Mutating a nanobody against an Escherichia coli DUF4760 protein

The target was a DUF4760 domain-containing protein from Escherichia coli.

Target sequence: MQYIESLHTLKQVHRSGKSFRSYVFPCDGCIITDEEMAERRKFQYILNFYERVAVSIREGIYDEKMIKRTSYTTVVETYDIAEPLIKAIRESINSDTTYQEFEWLVRRWKANPLRKNESEFK

Starting nanobody, numbered sequentially along the chain: QVQLVESGGGPVEAGGSLRLSCAASGRTSSIFSIAWFRQAPGKEREFLSVLFWREGAISIADSVKGRFTMSRDPAKITVYLQMNGLKPEDTAVYYCAADSEFNYDGYRDPDRYDDWGQGTQVTVSS

Co-folded model of the target and the binder:
Amino acid sequence: MQYIESLHTLKQVHRSGKSFRSYVFPCDGCIITDEEMAERRKFQYILNFYERVAVSIREGIYDEKMIKRTSYTTVVETYDIAEPLIKAIRESINSDTTYQEFEWLVRRWKANPLRKNESEFK
Amino acid sequence: QVQLVESGGGPVEAGGSLRLSCAASGRTSSIFSIAWFRQAPGKEREFLSVLFWREGAISIADSVKGRFTMSRDPAKITVYLQMNGLKPEDTAVYYCAADSEFNYDGYRDPDRYDDWGQGTQVTVSS
């Protein structure tokens, strides 16, 4: 599944300690391998995935409460890992708005973290 | 829109070298990638190489790897294709093309590219 492979690749790069900026700006005129291009596509896939989820939540297409209850930690942690990558991408394409919906969702969820369910209230 | 002008083509003997240039003008700040393609008579356009403009990264097609290289001059907003060890089968019209969409998929597909130059003829004689 492309989502699982892309998330795994992002986390592996993070654990390796290699800079996400270096994936966007490797060096002037560097020839990159097909494997390096595949990693770039996987990074793009996972960021695009969460951007679409975030838009769908903002527009009321997805049930935000349900998604938050099932995915809070994954969404927030993925953004925190990918934030330097997002910043480098924005620089590379001269855009302040690329992946802003993913950022919006994470900021919104950090402001109201997932709370423990208290079953005595009805 | 981005305007692209290729230059540097012409006749060359087999085994020779040429350097093609592609100068970009217009809304050049929108450029994400610039690619080289070629089209031989009766053939489809063939991807040769792409440069991701602000990133500086290059991908080269396996068919020309080792003989062709790509480079840029950011001050002139120009990309180059250095072609060495030319063969008669390299005879074609060479095109540069630019794309403004942030996307790493499909960069080898000519349909990705919004803006094209008119092309420059390279003719390799035996």

All structures and binding effects described here were predicted by computation, and none was measured.

The first mutant, Phe102→Leu in the nanobody's CDR3, ranked far worse than the starting design, which remained the template for further mutations. The phenylalanine had rested against target Gln44, Ile89, Ile93 and Tyr99, with its backbone hydrogen-bonded to Gln44. With leucine, no reliable complex emerged. Leucine is also hydrophobic, so the ring's size or flat shape probably mattered.

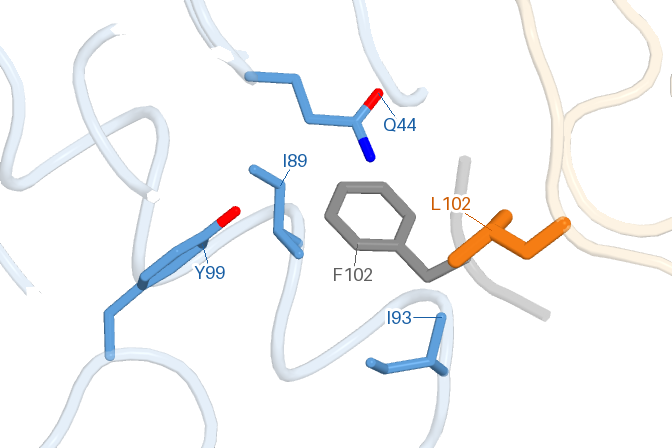
Phe102→Leu, with the old side chain in gray, the new one in orange, and target Gln44, Ile89, Ile93 and Tyr99 in blue. In every panel, a dashed line is a polar contact in that particular model; the text goes by what most predictions agree on, which may be fewer bonds.

One position along CDR3, Asn103→Phe scored far below the template. The asparagine had only grazed target Gln44, and the mutant could not be placed with confidence. So slight a contact did not explain the result, although a bulky ring may have disturbed the loop's shape.

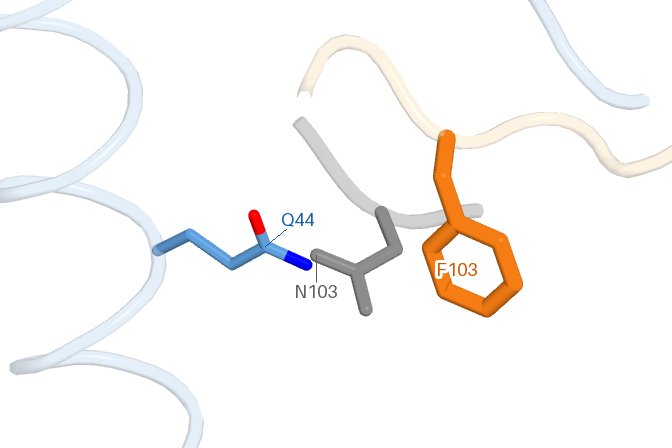
Asn103→Phe beside target Gln44.

Two CDR3 mutations, Phe102→Arg and Asp105→Leu, were together predicted to weaken binding. The nanobody settled differently on the target. Arg102 lay against target Asn48, away from the phenylalanine's former partners. Position 105 gave up its salt bridge to target Arg41, and the leucine instead met Arg40, Gln44 and Ile89, with a backbone hydrogen bond to Gln44. It may have partly replaced the lost ring at Ile89, but the two mutations' effects could not be separated.

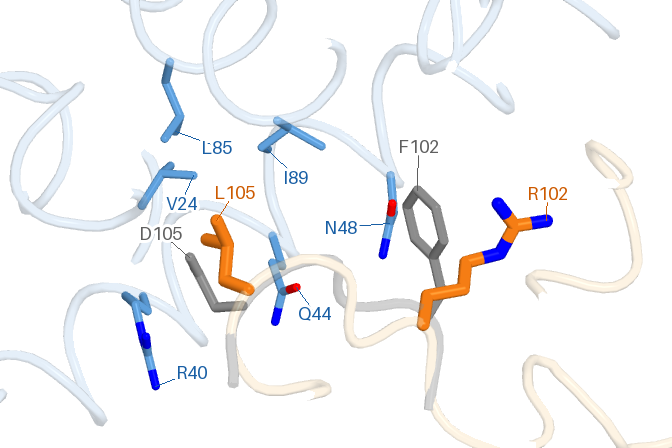
Phe102→Arg and Asp105→Leu near target Arg40, Gln44, Asn48 and Ile89, with the old binder laid onto the new pose.

The single mutation Asp105→Ser ranked far worse than the template. Aspartate had lain against target Arg41 and paired with its positive charge, whereas the serine mutant had no dependable binding arrangement. A short, neutral side chain cannot form that salt bridge, which suggested that the charge pair helped to locate CDR3.

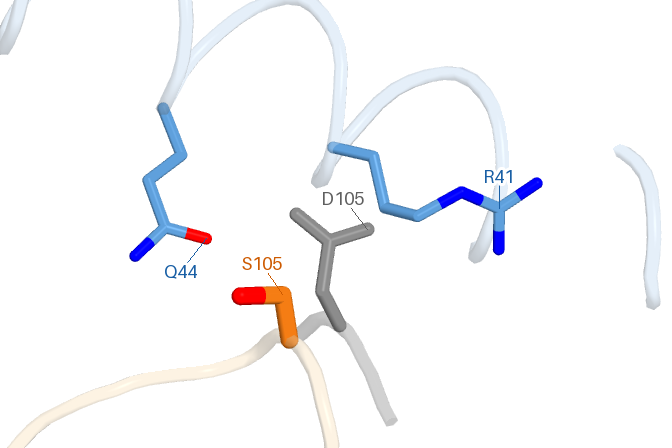
Asp105→Ser with target Arg41 and Gln44.

In CDR2, the combination of Arg54→Asn and Ala57→Gly scored above the template. Arginine had contacted target Ser92 and Asn94; the shorter asparagine stayed against Ser92 and hydrogen-bonded to its backbone. Alanine had packed against target Pro26 and Ile32, while glycine only brushed those residues and Cys30. Nearby, binder Phe52 gained contact with target Ile32, and binder Gly56 lost its backbone hydrogen bond to target Cys30. The new hydrogen bond, the extra room at position 57, or both could have helped. This double mutant became the template.

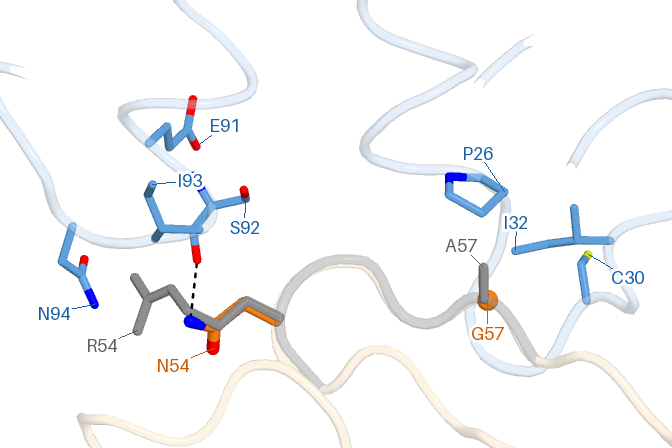
Arg54→Asn and Ala57→Gly among target Pro26, Cys30, Ile32, Ser92 and Asn94.

Ser59→Pro, also in CDR2, was predicted to weaken binding greatly. Serine had scarcely reached target Ile32, yet proline left no convincing complex. The neighboring binder residue, Ile58, had formed backbone hydrogen bonds with target Cys30 and Ile32. Proline restricts the backbone and lacks an amide hydrogen, so it may have distorted this paired stretch.

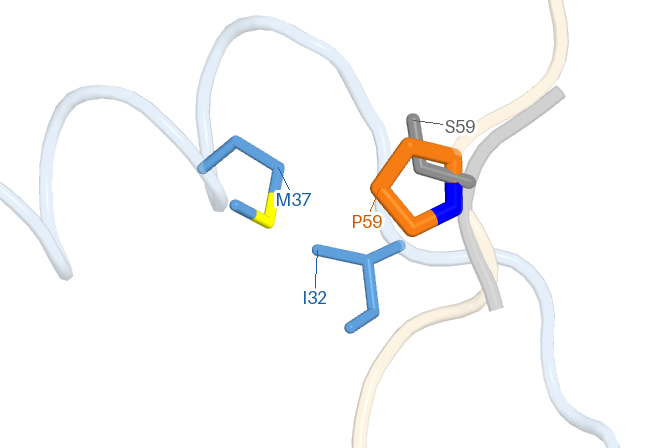
Ser59→Pro laid onto the template's pose, beside target Ile32 and Met37.

A mutant carrying Phe52→Trp and Gly57→Asn in CDR2 scored far below the template. Phe52 had sat against target Ile32 and Met37, and Gly57 had lightly touched Pro26, Cys30 and Ile32. The mutant's position on the target was uncertain. Both mutations added bulk near Ile32, making crowding plausible, though neither could be blamed individually.

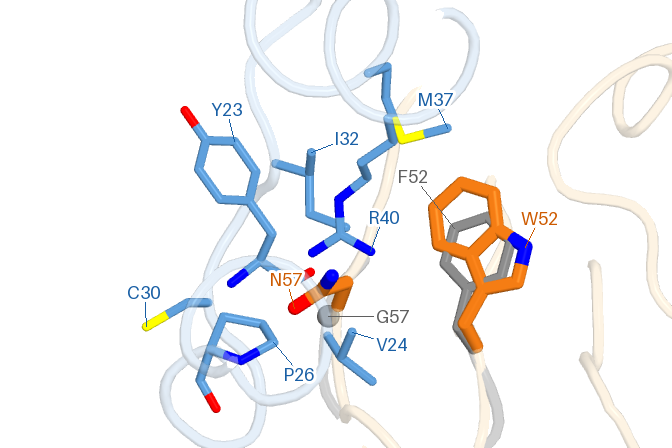
Phe52→Trp and Gly57→Asn laid onto the template's pose, near target Pro26, Cys30, Ile32, Met37 and Arg40.

Pairing Ile58→Leu in CDR2 with Asp105→Pro in CDR3 gave a mutant that ranked far worse. Besides its backbone hydrogen bonds, Ile58 had packed against target Gly29 and Ile31, while Asp105 contacted target Arg41. No trustworthy complex was obtained. Leucine moved a side-chain branch point, and proline removed a charge and constrained the loop; either might have been responsible.

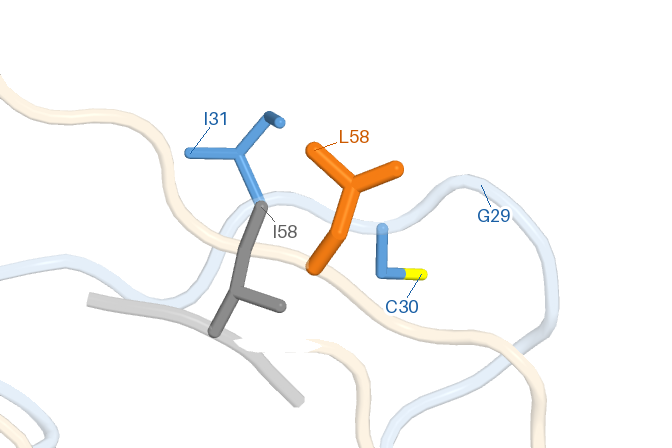
Ile58→Leu with target Gly29, Cys30 and Ile31.

Tyr104→Trp in CDR3 was predicted to strengthen binding. Tyrosine had lain against target Met37 and Arg40. Tryptophan left Met37, kept Arg40 and the backbone hydrogen bond to Gln44, and reached Val24, Phe43, Leu85 and Ile89. Its larger ring system appeared to fill a hydrophobic pocket among the target's helices. Elsewhere, binder Ser59 gained contact with target Met37 and framework Lys65 formed a salt bridge with target Asp34, while binder Phe102 lost its backbone hydrogen bond to Gln44. Trp104 joined the template.

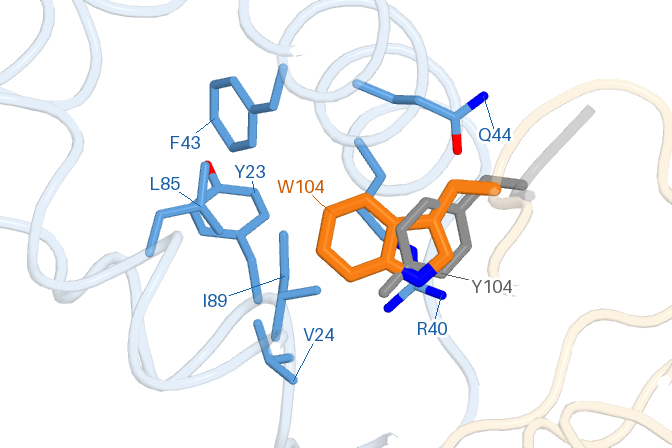
Tyr104→Trp among target Val24, Arg40, Phe43, Gln44, Leu85 and Ile89.

Back in CDR2, Gly57→Val ranked far worse than the updated template. Glycine had made only glancing contact with target Pro26, Cys30 and Ile32, and the valine mutant found no well-defined placement. Alanine had fitted here in the starting design, so the site probably had room for a methyl group but not for a branched side chain.

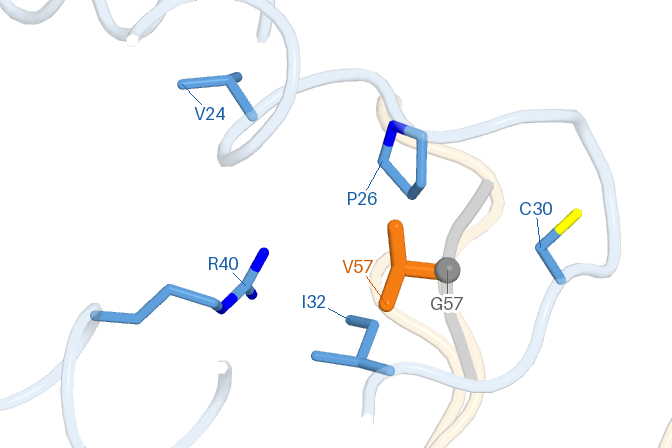
Gly57→Val laid onto the template's pose, near target Val24, Pro26, Cys30, Ile32 and Arg40.

With Asn54→Phe in CDR2, binding was predicted to weaken sharply. Asparagine had touched target Ser92 and hydrogen-bonded to its backbone, a bond that a phenylalanine side chain cannot make. The mutant yielded no reliable complex. Since the long arginine had been accommodated earlier, the ring's rigidity or lack of polarity seemed a likelier cause than size alone.

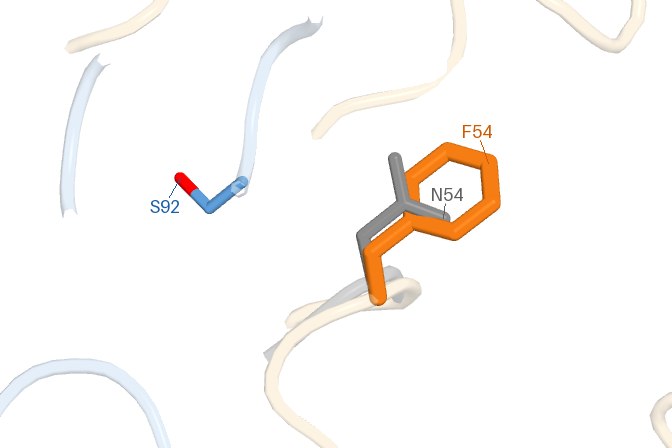
Asn54→Phe laid onto the template's pose, beside target Ser92.

The CDR2 mutation Ser59→Tyr ranked better than the template and was carried forward. Serine had rested against target Met37. Tyrosine kept that contact, lay against Asp34 on the same helix and hydrogen-bonded to it. A ring tipped with a hydroxyl seemed well suited to a nonpolar methionine beside an acidic residue, and unlike proline it placed no unusual constraint on the backbone.

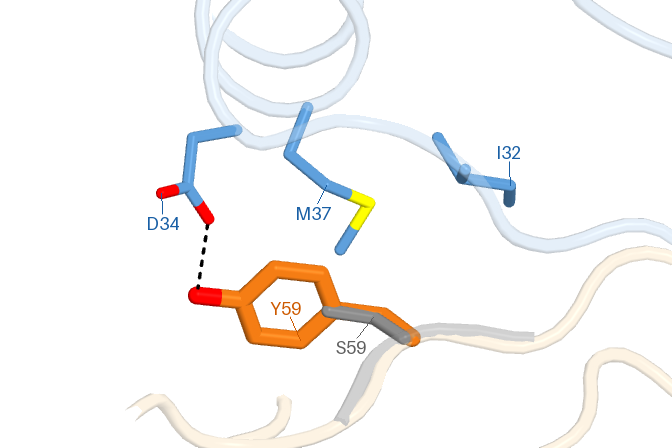
Ser59→Tyr with target Ile32, Asp34 and Met37.

Phe52→Met in CDR2 scored far below this template. The ring had by now been packing against target Ile32, Met37 and Arg40, whereas methionine merely skimmed Met37 and Arg40. Binder Trp104 gained packing against target Gln44, evidently too little to compensate. A slender, flexible chain probably could not fill the space as the ring had.

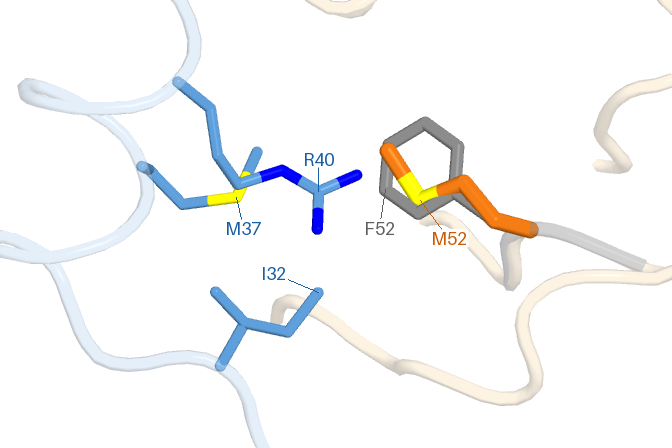
Phe52→Met with target Ile32, Met37 and Arg40.

Together, Phe32→Met in CDR1 and Ile58→Tyr in CDR2 ranked worse than the template. Methionine preserved the contact with target Ile93. Tyrosine kept the backbone hydrogen bonds and the contacts with target Gly29 and Ile31, and added packing against Cys30. However, binder Ile60 lost its packing with target Ile31, as did binder Phe102 with target Gln44. Those losses may have outweighed the local gain, though neither mutation was tested alone.

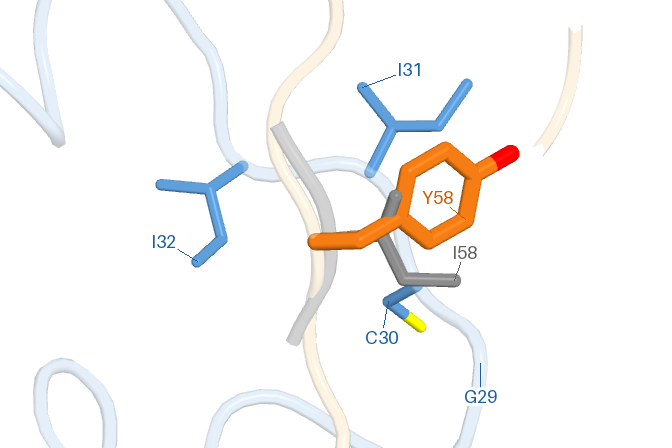
Ile58→Tyr along target Gly29, Cys30, Ile31 and Ile32.

Tyr59→Met in CDR2 was predicted to weaken binding and was not kept. Methionine still met target Met37 but lost both the packing and the hydrogen bond with Asp34. This supported the inference that tyrosine's advantage came from engaging the aspartate.

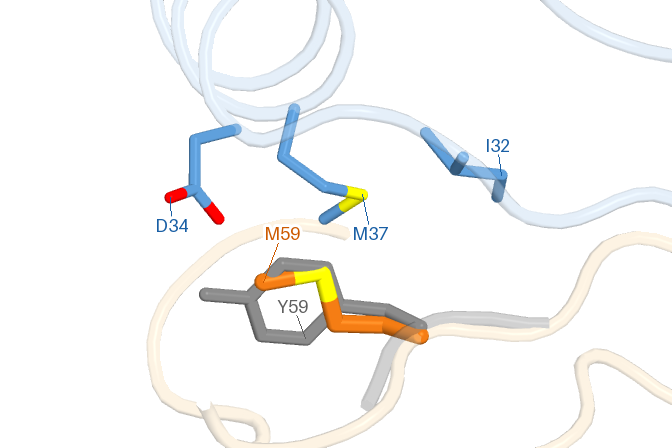
Tyr59→Met beside target Ile32, Asp34 and Met37.

The best design overall carried Arg54→Asn, Ala57→Gly, Ser59→Tyr and Tyr104→Trp. It ranked far better than the starting nanobody, and its interface was predicted with confidence.

Final sequence: QVQLVESGGGPVEAGGSLRLSCAASGRTSSIFSIAWFRQAPGKEREFLSVLFWNEGGIYIADSVKGRFTMSRDPAKITVYLQMNGLKPEDTAVYYCAADSEFNWDGYRDPDRYDDWGQGTQVTVSS

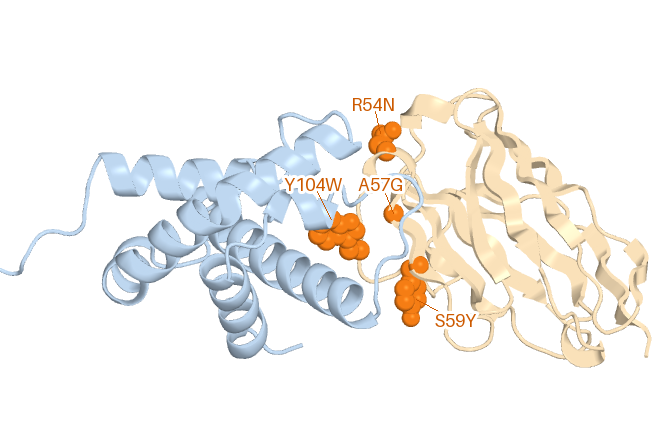
The final complex, with the target in pale blue, the nanobody in pale orange and the side chains that differ from the start as orange spheres.

Against this target, the predictions favored a binder anchored by CDR3 and CDR2. In CDR3, they preferred large aromatic side chains on the target's helices: Phe102 against Ile89 and Ile93, and Trp104 among Val24, Phe43, Leu85 and Ile89. An acidic residue at binder position 105 suited target Arg41.

In CDR2, they favored phenylalanine at 52 against target Ile32, Met37 and Arg40, and tyrosine at 59 spanning target Asp34 and Met37. A hydrogen-bonding asparagine at 54 and a glycine at 57 were favored as a pair, alongside backbone pairing of binder Gly56 and Ile58 with the target loop from Gly29 to Ile32. Salt bridges from binder Glu55, Lys65 and Arg72 to target Arg40, Asp34 and Asp28, respectively, were also modelled, but were never tested by mutation.

The predictions argued against removing the rings at binder positions 52 and 102, neutralizing 105, putting a branched side chain at 57 or proline at 59, and adding phenylalanine at 54 or 103. Extra bulk was favored where it reached a chemically matching surface and left the backbone pairing intact.